Substitutions in a minibinder against a uracil-DNA glycosylase-like protein

The target was a uracil-DNA glycosylase-like domain-containing protein from Alphaproteobacteria.

Target sequence: MIVQGFDPIADSDARILILGSMPGIASLEANQYYGHPRNAFWRIMGDVYGAGLKRPYAERTTILKEQGVAVWDVLKLCHREGSLDSNIKDEVPNDFERFFAHHPHIQRVVLNGGKASSSFERYVAPVFQELVVRSAPSTSPAYAAIRYEAKCERWRDALTAV

Starting binder sequence: MKKILKKVLKSKSKEEVIEILVYYLDDDDLYLMHEVAGNDGDLEDLSEEDLKKMFKDYVKYKEEKENQ

Here is the predicted structure of the unmutated complex.
Amino acid sequence: MIVQGFDPIADSDARILILGSMPGIASLEANQYYGHPRNAFWRIMGDVYGAGLKRPYAERTTILKEQGVAVWDVLKLCHREGSLDSNIKDEVPNDFERFFAHHPHIQRVVLNGGKASSSFERYVAPVFQELVVRSAPSTSPAYAAIRYEAKCERWRDALTAV
Amino acid sequence: MKKILKKVLKSKSKEEVIEILVYYLDDDDLYLMHEVAGNDGDLEDLSEEDLKKMFKDYVKYKEEKENQ
Repeated sequence: MIVQGFDPIADSDARILILGSMPGIASLEANQYYGHPRNAFWRIMGDVYGAGLKRPYAERTTILKEQGVAVWDVLKLCHREGSLDSNIKDEVPNDFERFFAHHPHIQRVVLNGGKASSSFERYVAPVFQELVVRSAPSTSPAYAAIRYEAKCERWRDALTAV
Repeated sequence: MKKILKKVLKSKSKEEVIEILVYYLDDDDLYLMHEVAGNDGDLEDLSEEDLKKMFKDYVKYKEEKENQ
């Protein structure tokens, strides 16, 4: 099955770009970033920025943009069966040259999970070397080897540490 | 837990196993299963066979705890 990722959530003054690899099935069905009810992303955004699950999705995305945070994925298109990052094949990355030209204030990239990290390193990092790049533990419920509090603290560090 | 194990063992793919585990196990169960197995990685990094064994061992662990 061919999967197409979402358009970014971003204002032109964004300073931080959060990248996943590609939306899962629950996200595609909801037409929302990180739509699986067990995904920790929005809980973390709640704890860090106040953009949490107590608010409707549109308010969450508005708060992130007000905080200078953009959300996107590394991949534009891929072939995938199901929702697992390990099933991603035939990747086509998004156009980051154009994206960074339209968002010239981005100084930091936070990578959500291992596939995002490896895809960024392969397709994006060779052409963009002035960015602070940090990896953060996957927010997927399939990554449960560390508890939420530790996961949230590593995300806070990735989003804020110099 | 035995009913969930039957579903897992009948699964025909790694994705199906992970979907069953995420659907039926809460975060505490998932975390404890990783601790019992000594696994500090992502479920997606394990083979289908290793996932089935990991959960089977966890079911046995839970049964032993219930008998204490």

All structures and binding outcomes described here were computed, and none was measured.

Step 1 applied I18S+Y31M to the starting binder, and predicted binding was far weaker. Binder I18 had rested against target L84, and binder Y31 against target A145, I146 and R147. The variant could not be placed reliably on the target. Shrinking one side chain and removing the other's ring may have loosened both patches.

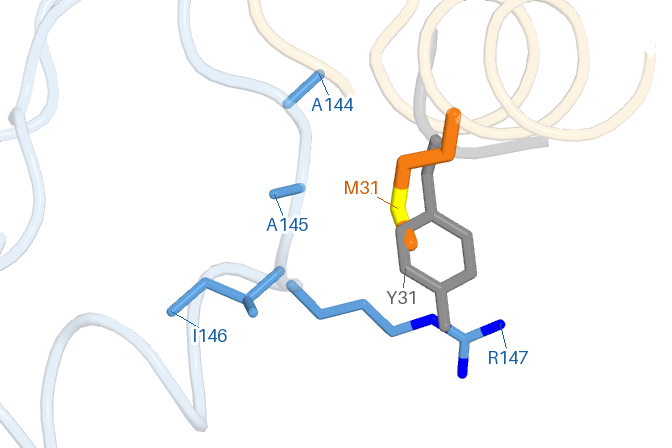
Y31M near target A144, A145, I146 and R147, with the old side chain gray, the new one orange and target residues blue. Only one of the repeated predictions is pictured each time, with dashes for its possible hydrogen bonds; the text counts only contacts that most of the models share.

Step 2, D26P+D42S, left predicted binding about the same. Binder loop position 26 only grazed target R38 in either form. Serine at 42 kept the contact with target Y143 and added a hydrogen bond to the A142 backbone, while binder L30 lost target A144. The starting binder remained the parent sequence.

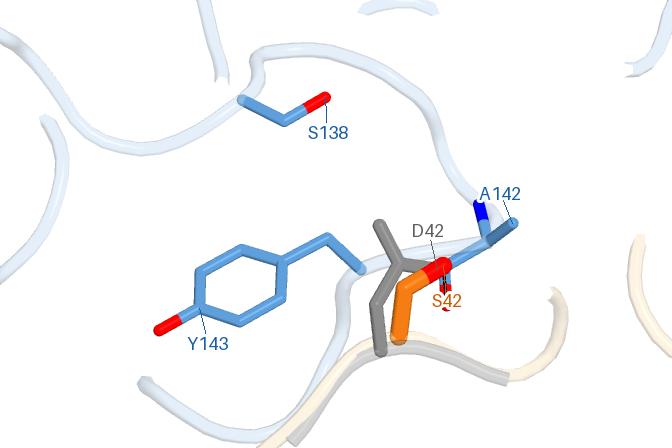
D42S beside target S138, A142 and Y143.

In step 3, I18Q was expected to hurt. The new side chain on binder helix 2 touched target A142 instead of L84, and binder L30 lost target A144. A polar amide was probably a poor replacement for isoleucine against the hydrophobic leucine.

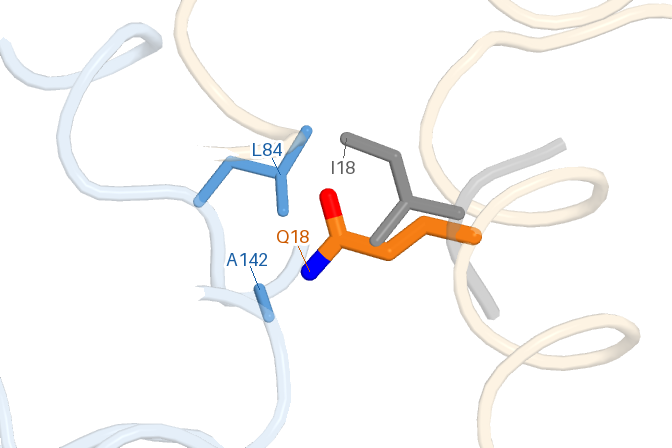
I18Q with target L84 and A142.

Step 4, D27N+L30V, came out behind in the prediction. Neutralizing binder D27 traded its salt bridge with target R38 for hydrogen bonds to target K151 and the I146 backbone. Binder V30 still met target A144, but binder H34 lost its packing and several backbone hydrogen bonds changed. The missing charge pair was a plausible cause, although neither substitution was tested alone.

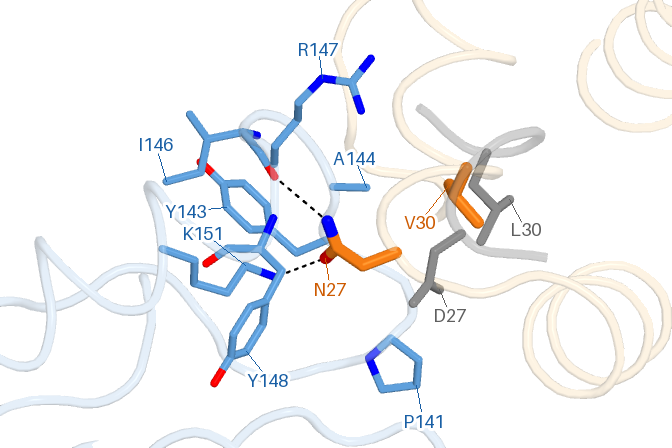
D27N+L30V among target residues including A144, I146, R147 and K151.

With V22Q+D42I in step 5, the design was far less likely to bind, by the model. Binder V22 had covered target P141 and made a backbone hydrogen bond to R38, while binder D42 had leaned on target Y143. No dependable complex emerged, so the cost of a polar group near the proline could not be separated from that of a branched residue in the loop.

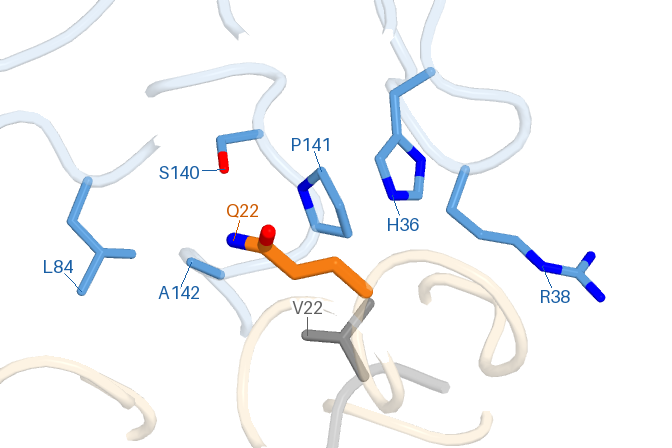
V22Q near target H36, R38, P141 and A142.

Step 6 tried D42F, and predicted binding was weaker. The ring touched target A142 as well as Y143, but binder H34 came away from target A144 and A145. Fitting a rigid aromatic group into this loop may have disturbed its surroundings.

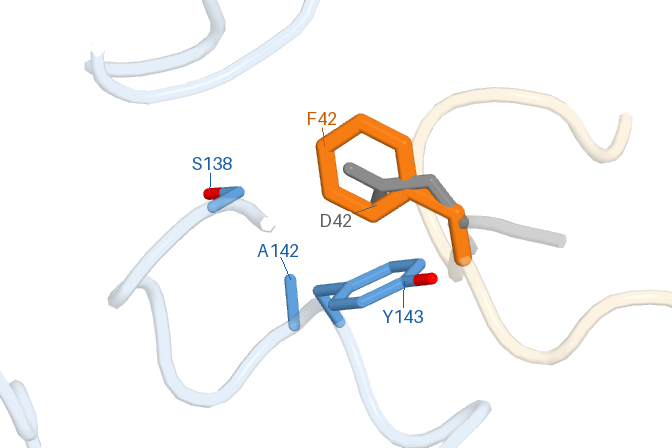
D42F beside target S138, A142 and Y143.

Step 7, D42Y, was also expected to hurt. Tyrosine retained target Y143 and reached S138, so lost contacts did not explain the result. Together with phenylalanine, it suggested that aromatic rings suited this position poorly.

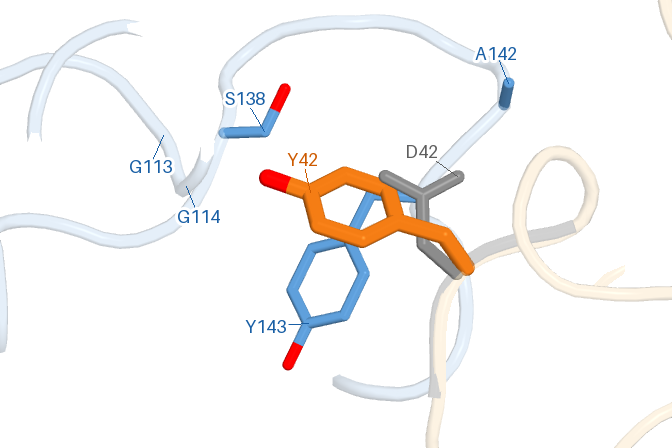
D42Y with target G113, G114, S138, A142 and Y143.

L25V, in step 8, made no clear difference to the prediction and was not kept. This binder loop residue held target R38 through a backbone hydrogen bond, which valine preserved. That probably explained why a shorter side chain was tolerated.

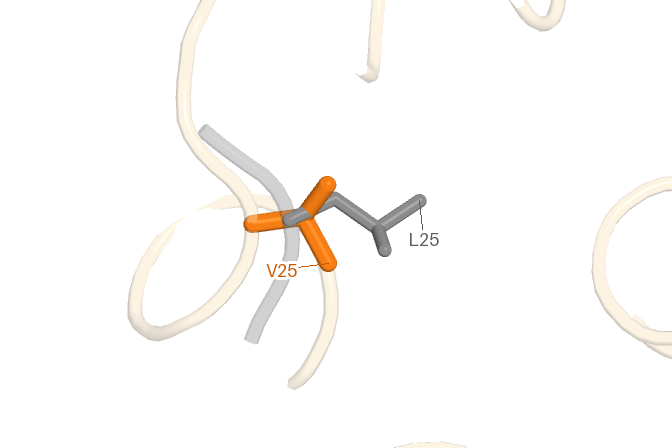
L25V, with no target residue near enough to be drawn.

Step 9, V22I+D28E, came out ahead in the prediction. Isoleucine, one carbon larger than valine, kept the backbone bond to target R38 and the contact with P141, and added packing against R38 and A142. Glutamate at binder position 28 preserved the salt bridge to target R147. Fuller nonpolar packing seemed the likelier explanation, though this step could not divide the credit. Both substitutions entered the parent sequence.

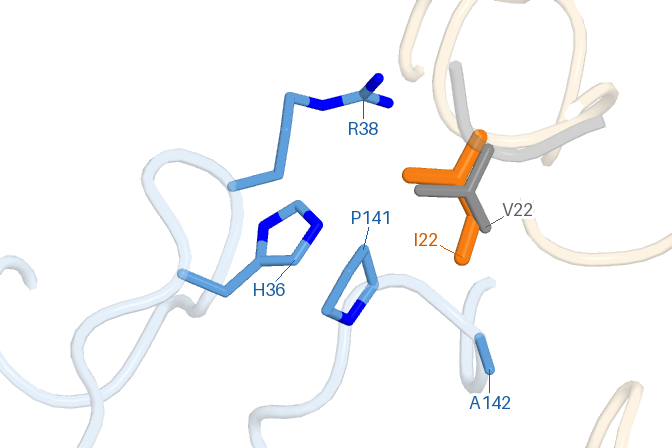
V22I against target H36, R38, P141 and A142.

Step 10 introduced L25Q+D27L, giving what was expected to be a much weaker binder. Binder Q25 kept the backbone bond to target R38, but leucine at 27 could not form the salt bridge. Binder I22 lost target A142, binder Y31 shifted its contacts, and a new salt bridge from binder E35 to target R147 evidently did not compensate. As in step 4, removing the acid facing R38 accompanied a poorer prediction.

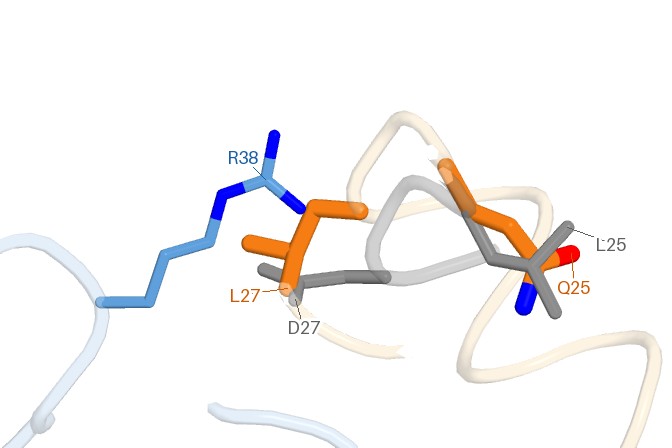
L25Q+D27L near target R38.

In step 11, E15Q came out about level in the prediction and was set aside. Glutamine still lay against target G82 and L84, and exchanged a hydrogen bond to the S83 backbone for one to N87. The negative charge appeared dispensable here.

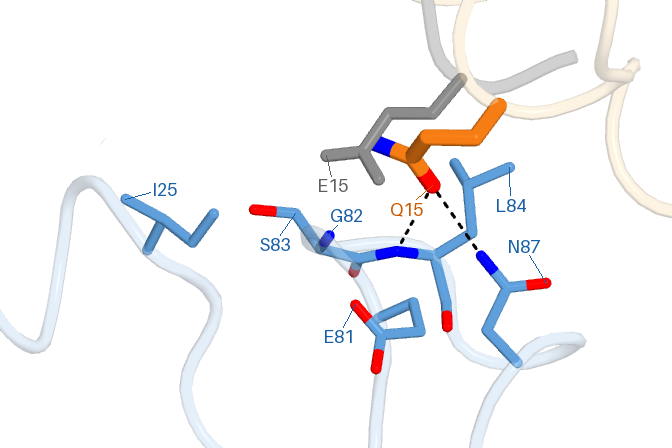
E15Q alongside target G82, S83, L84 and N87.

Step 12, D42N, was expected neither to help nor to hurt. The similarly sized amide touched target A142 and Y143, just as aspartate did in the parent sequence, suggesting that charge mattered little at this position. The parent sequence kept D42.

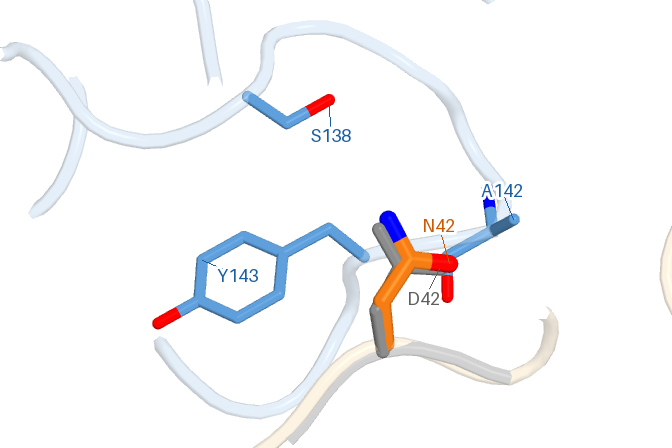
D42N beside target S138, A142 and Y143.

After L43K in step 13, predicted binding was far weaker. Binder L43 had nestled against target A142, with a hydrogen bond joining their backbones. Lysine lost both interactions, and binder L30 lost target A144. A charged side chain probably fitted this alanine-rich surface badly and displaced its own backbone.

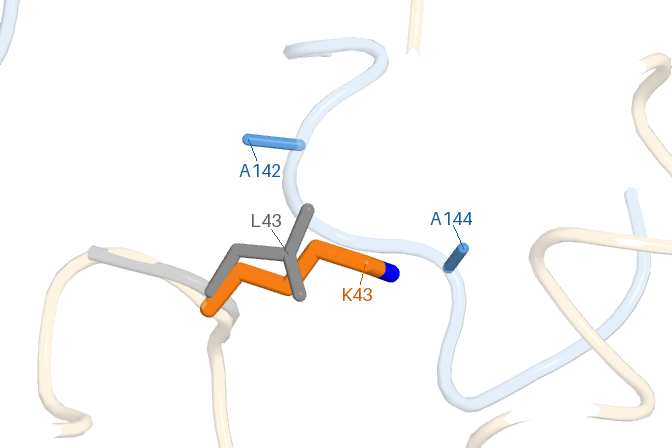
L43K near target A142 and A144.

Step 14, E15R+L30D, fell far behind in the prediction. Binder E15 had contacted target G82, S83 and L84, and binder L30 had met target A144, but the variant had no trustworthy docked structure. Either a long cation at 15 or an acid facing the alanine's methyl group could have been responsible.

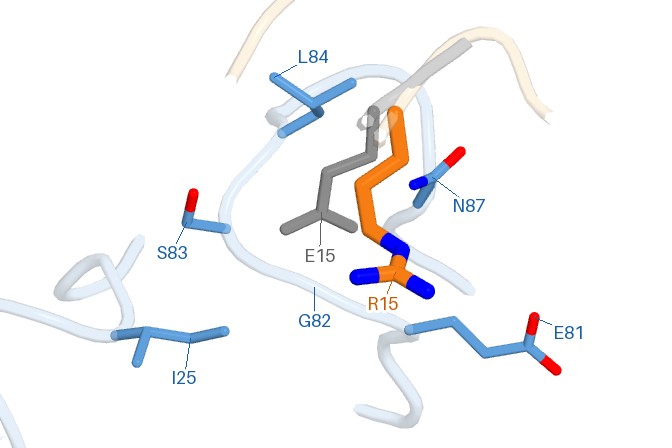
E15R alongside target E81, G82, S83 and L84.

Step 15, I22M+L25Q, made the design less likely to bind, by the model. Both backbone bonds to target R38 survived. Methionine still reached target P141 and A142 but no longer packed against R38, hinting that isoleucine's branched shape fitted better. Binder Q25, also present in step 10, could have contributed too.

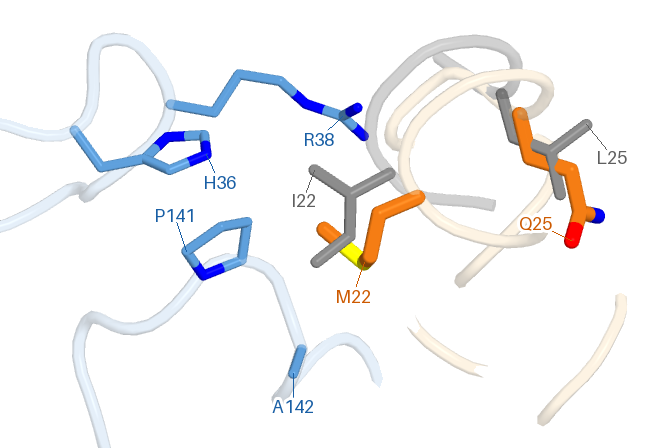
I22M+L25Q with target H36, R38, P141 and A142.

Step 16 combined H34V+D42M, and the result was expected to be a stronger binder. Valine at 34 only brushed target A144, where histidine had covered A144 and A145, while methionine at 42 maintained contact with target A142 and Y143. Binder G41 gained a backbone-to-backbone hydrogen bond with target A144, and binder L30 lost its contact there. Flexible, nonpolar methionine may have settled where rigid rings could not, but neither substitution was isolated. Both joined the parent sequence.

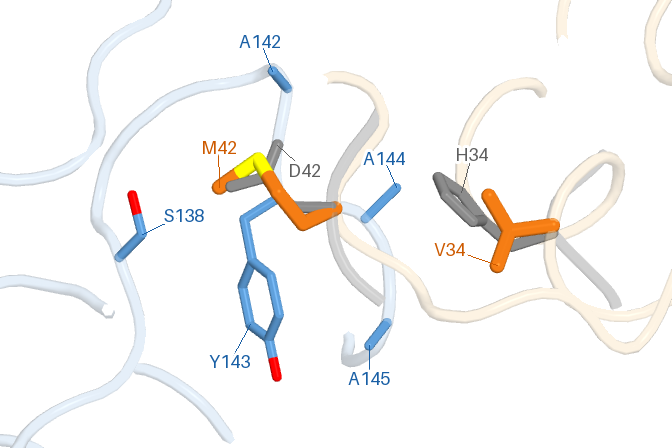
H34V+D42M near target S138, A142, Y143, A144 and A145.

In step 17, G41Y+E44Y weakened predicted binding. Tyrosine at 41 lost the backbone bond to target A144, perhaps because the loop needed glycine's flexibility. Tyrosine at 44 stayed on target L84 but gave up the hydrogen bond to the D85 backbone, and binder E15 lost target G82 and S83. Either substitution could have carried the cost.

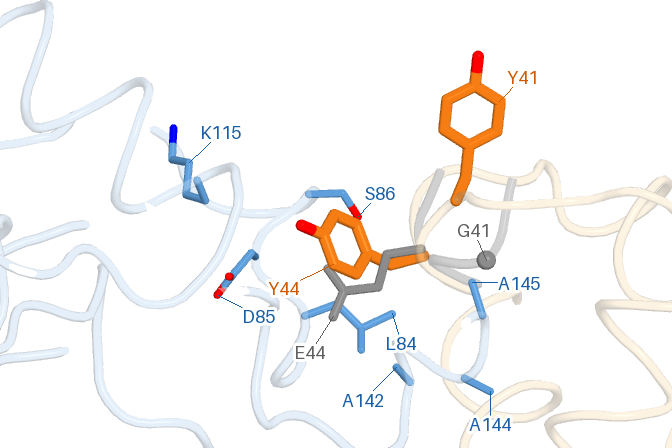
G41Y+E44Y among target residues including L84, D85, S86 and A144.

Step 18, the reversion I22V, came out behind in the prediction. Valine retained target R38 and P141 but no longer reached A142. This single change showed that the model favored isoleucine in its own right, supporting the packing interpretation of step 9, and I22 stayed.

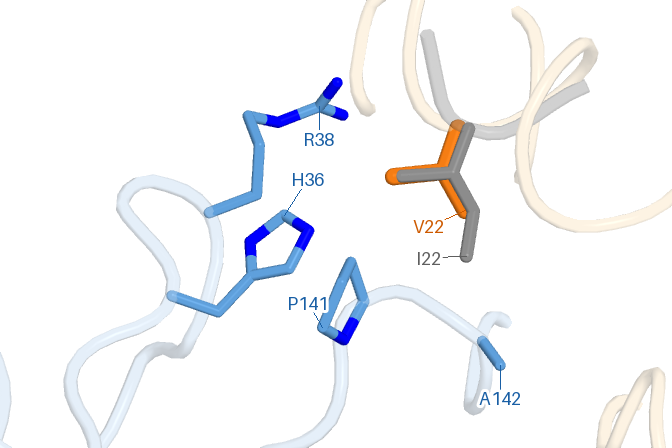
I22V against target H36, R38, P141 and A142.

Step 19, S11A, was expected to help and was carried forward. Neither residue at this binder loop position made a lasting contact with the target. Elsewhere, binder V34 settled onto target A144 and binder M42 reached target S138, while the backbone bond from binder G41 disappeared. The effect was presumably indirect, and the contacts did not establish its cause.

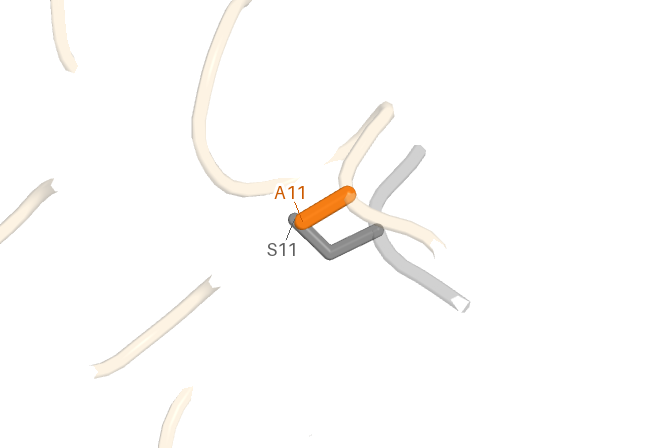
S11A, with no target residue close enough to appear.

The best design carried S11A+V22I+D28E+H34V+D42M. Its predicted binding was far stronger than that of the starting binder, and its interface was modelled with confidence.

Final binder sequence: MKKILKKVLKAKSKEEVIEILIYYLDDEDLYLMVEVAGNDGMLEDLSEEDLKKMFKDYVKYKEEKENQ

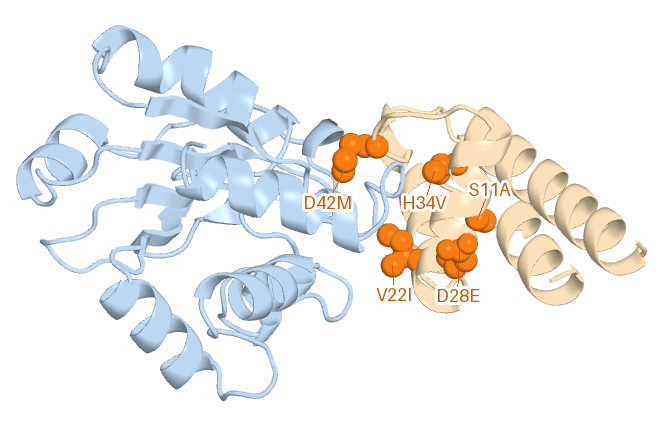
The whole final complex, with the target pale blue, the binder pale orange and side chains that differ from the start as orange spheres.

Overall, the predictions favored nonpolar side chains along the target loop from P141 to I146. These were isoleucine at binder position 22 against target R38, P141 and A142, leucine at 43 against A142, and tyrosine at 31 across A145 to R147. Methionine at binder position 42 did well when paired with valine at 34. At a second patch, target L84 favored hydrophobic I18 on the binder, accompanied by binder E15 and E44, which hydrogen-bonded to the nearby target backbone. Glutamine served about equally at 15. Acids at binder positions 27 and 28 paired with target R38 and R147, and the binder backbone at 22 and 25 also held R38.

The predictions argued against glutamine at binder position 18, lysine at 43, aromatic rings at 42 and the smaller valine at 22. With less certainty, because the substitutions came in pairs, they also discouraged removing the acid at 27, placing polar or charged groups at 22 or 30, and putting tyrosines at 41 and 44.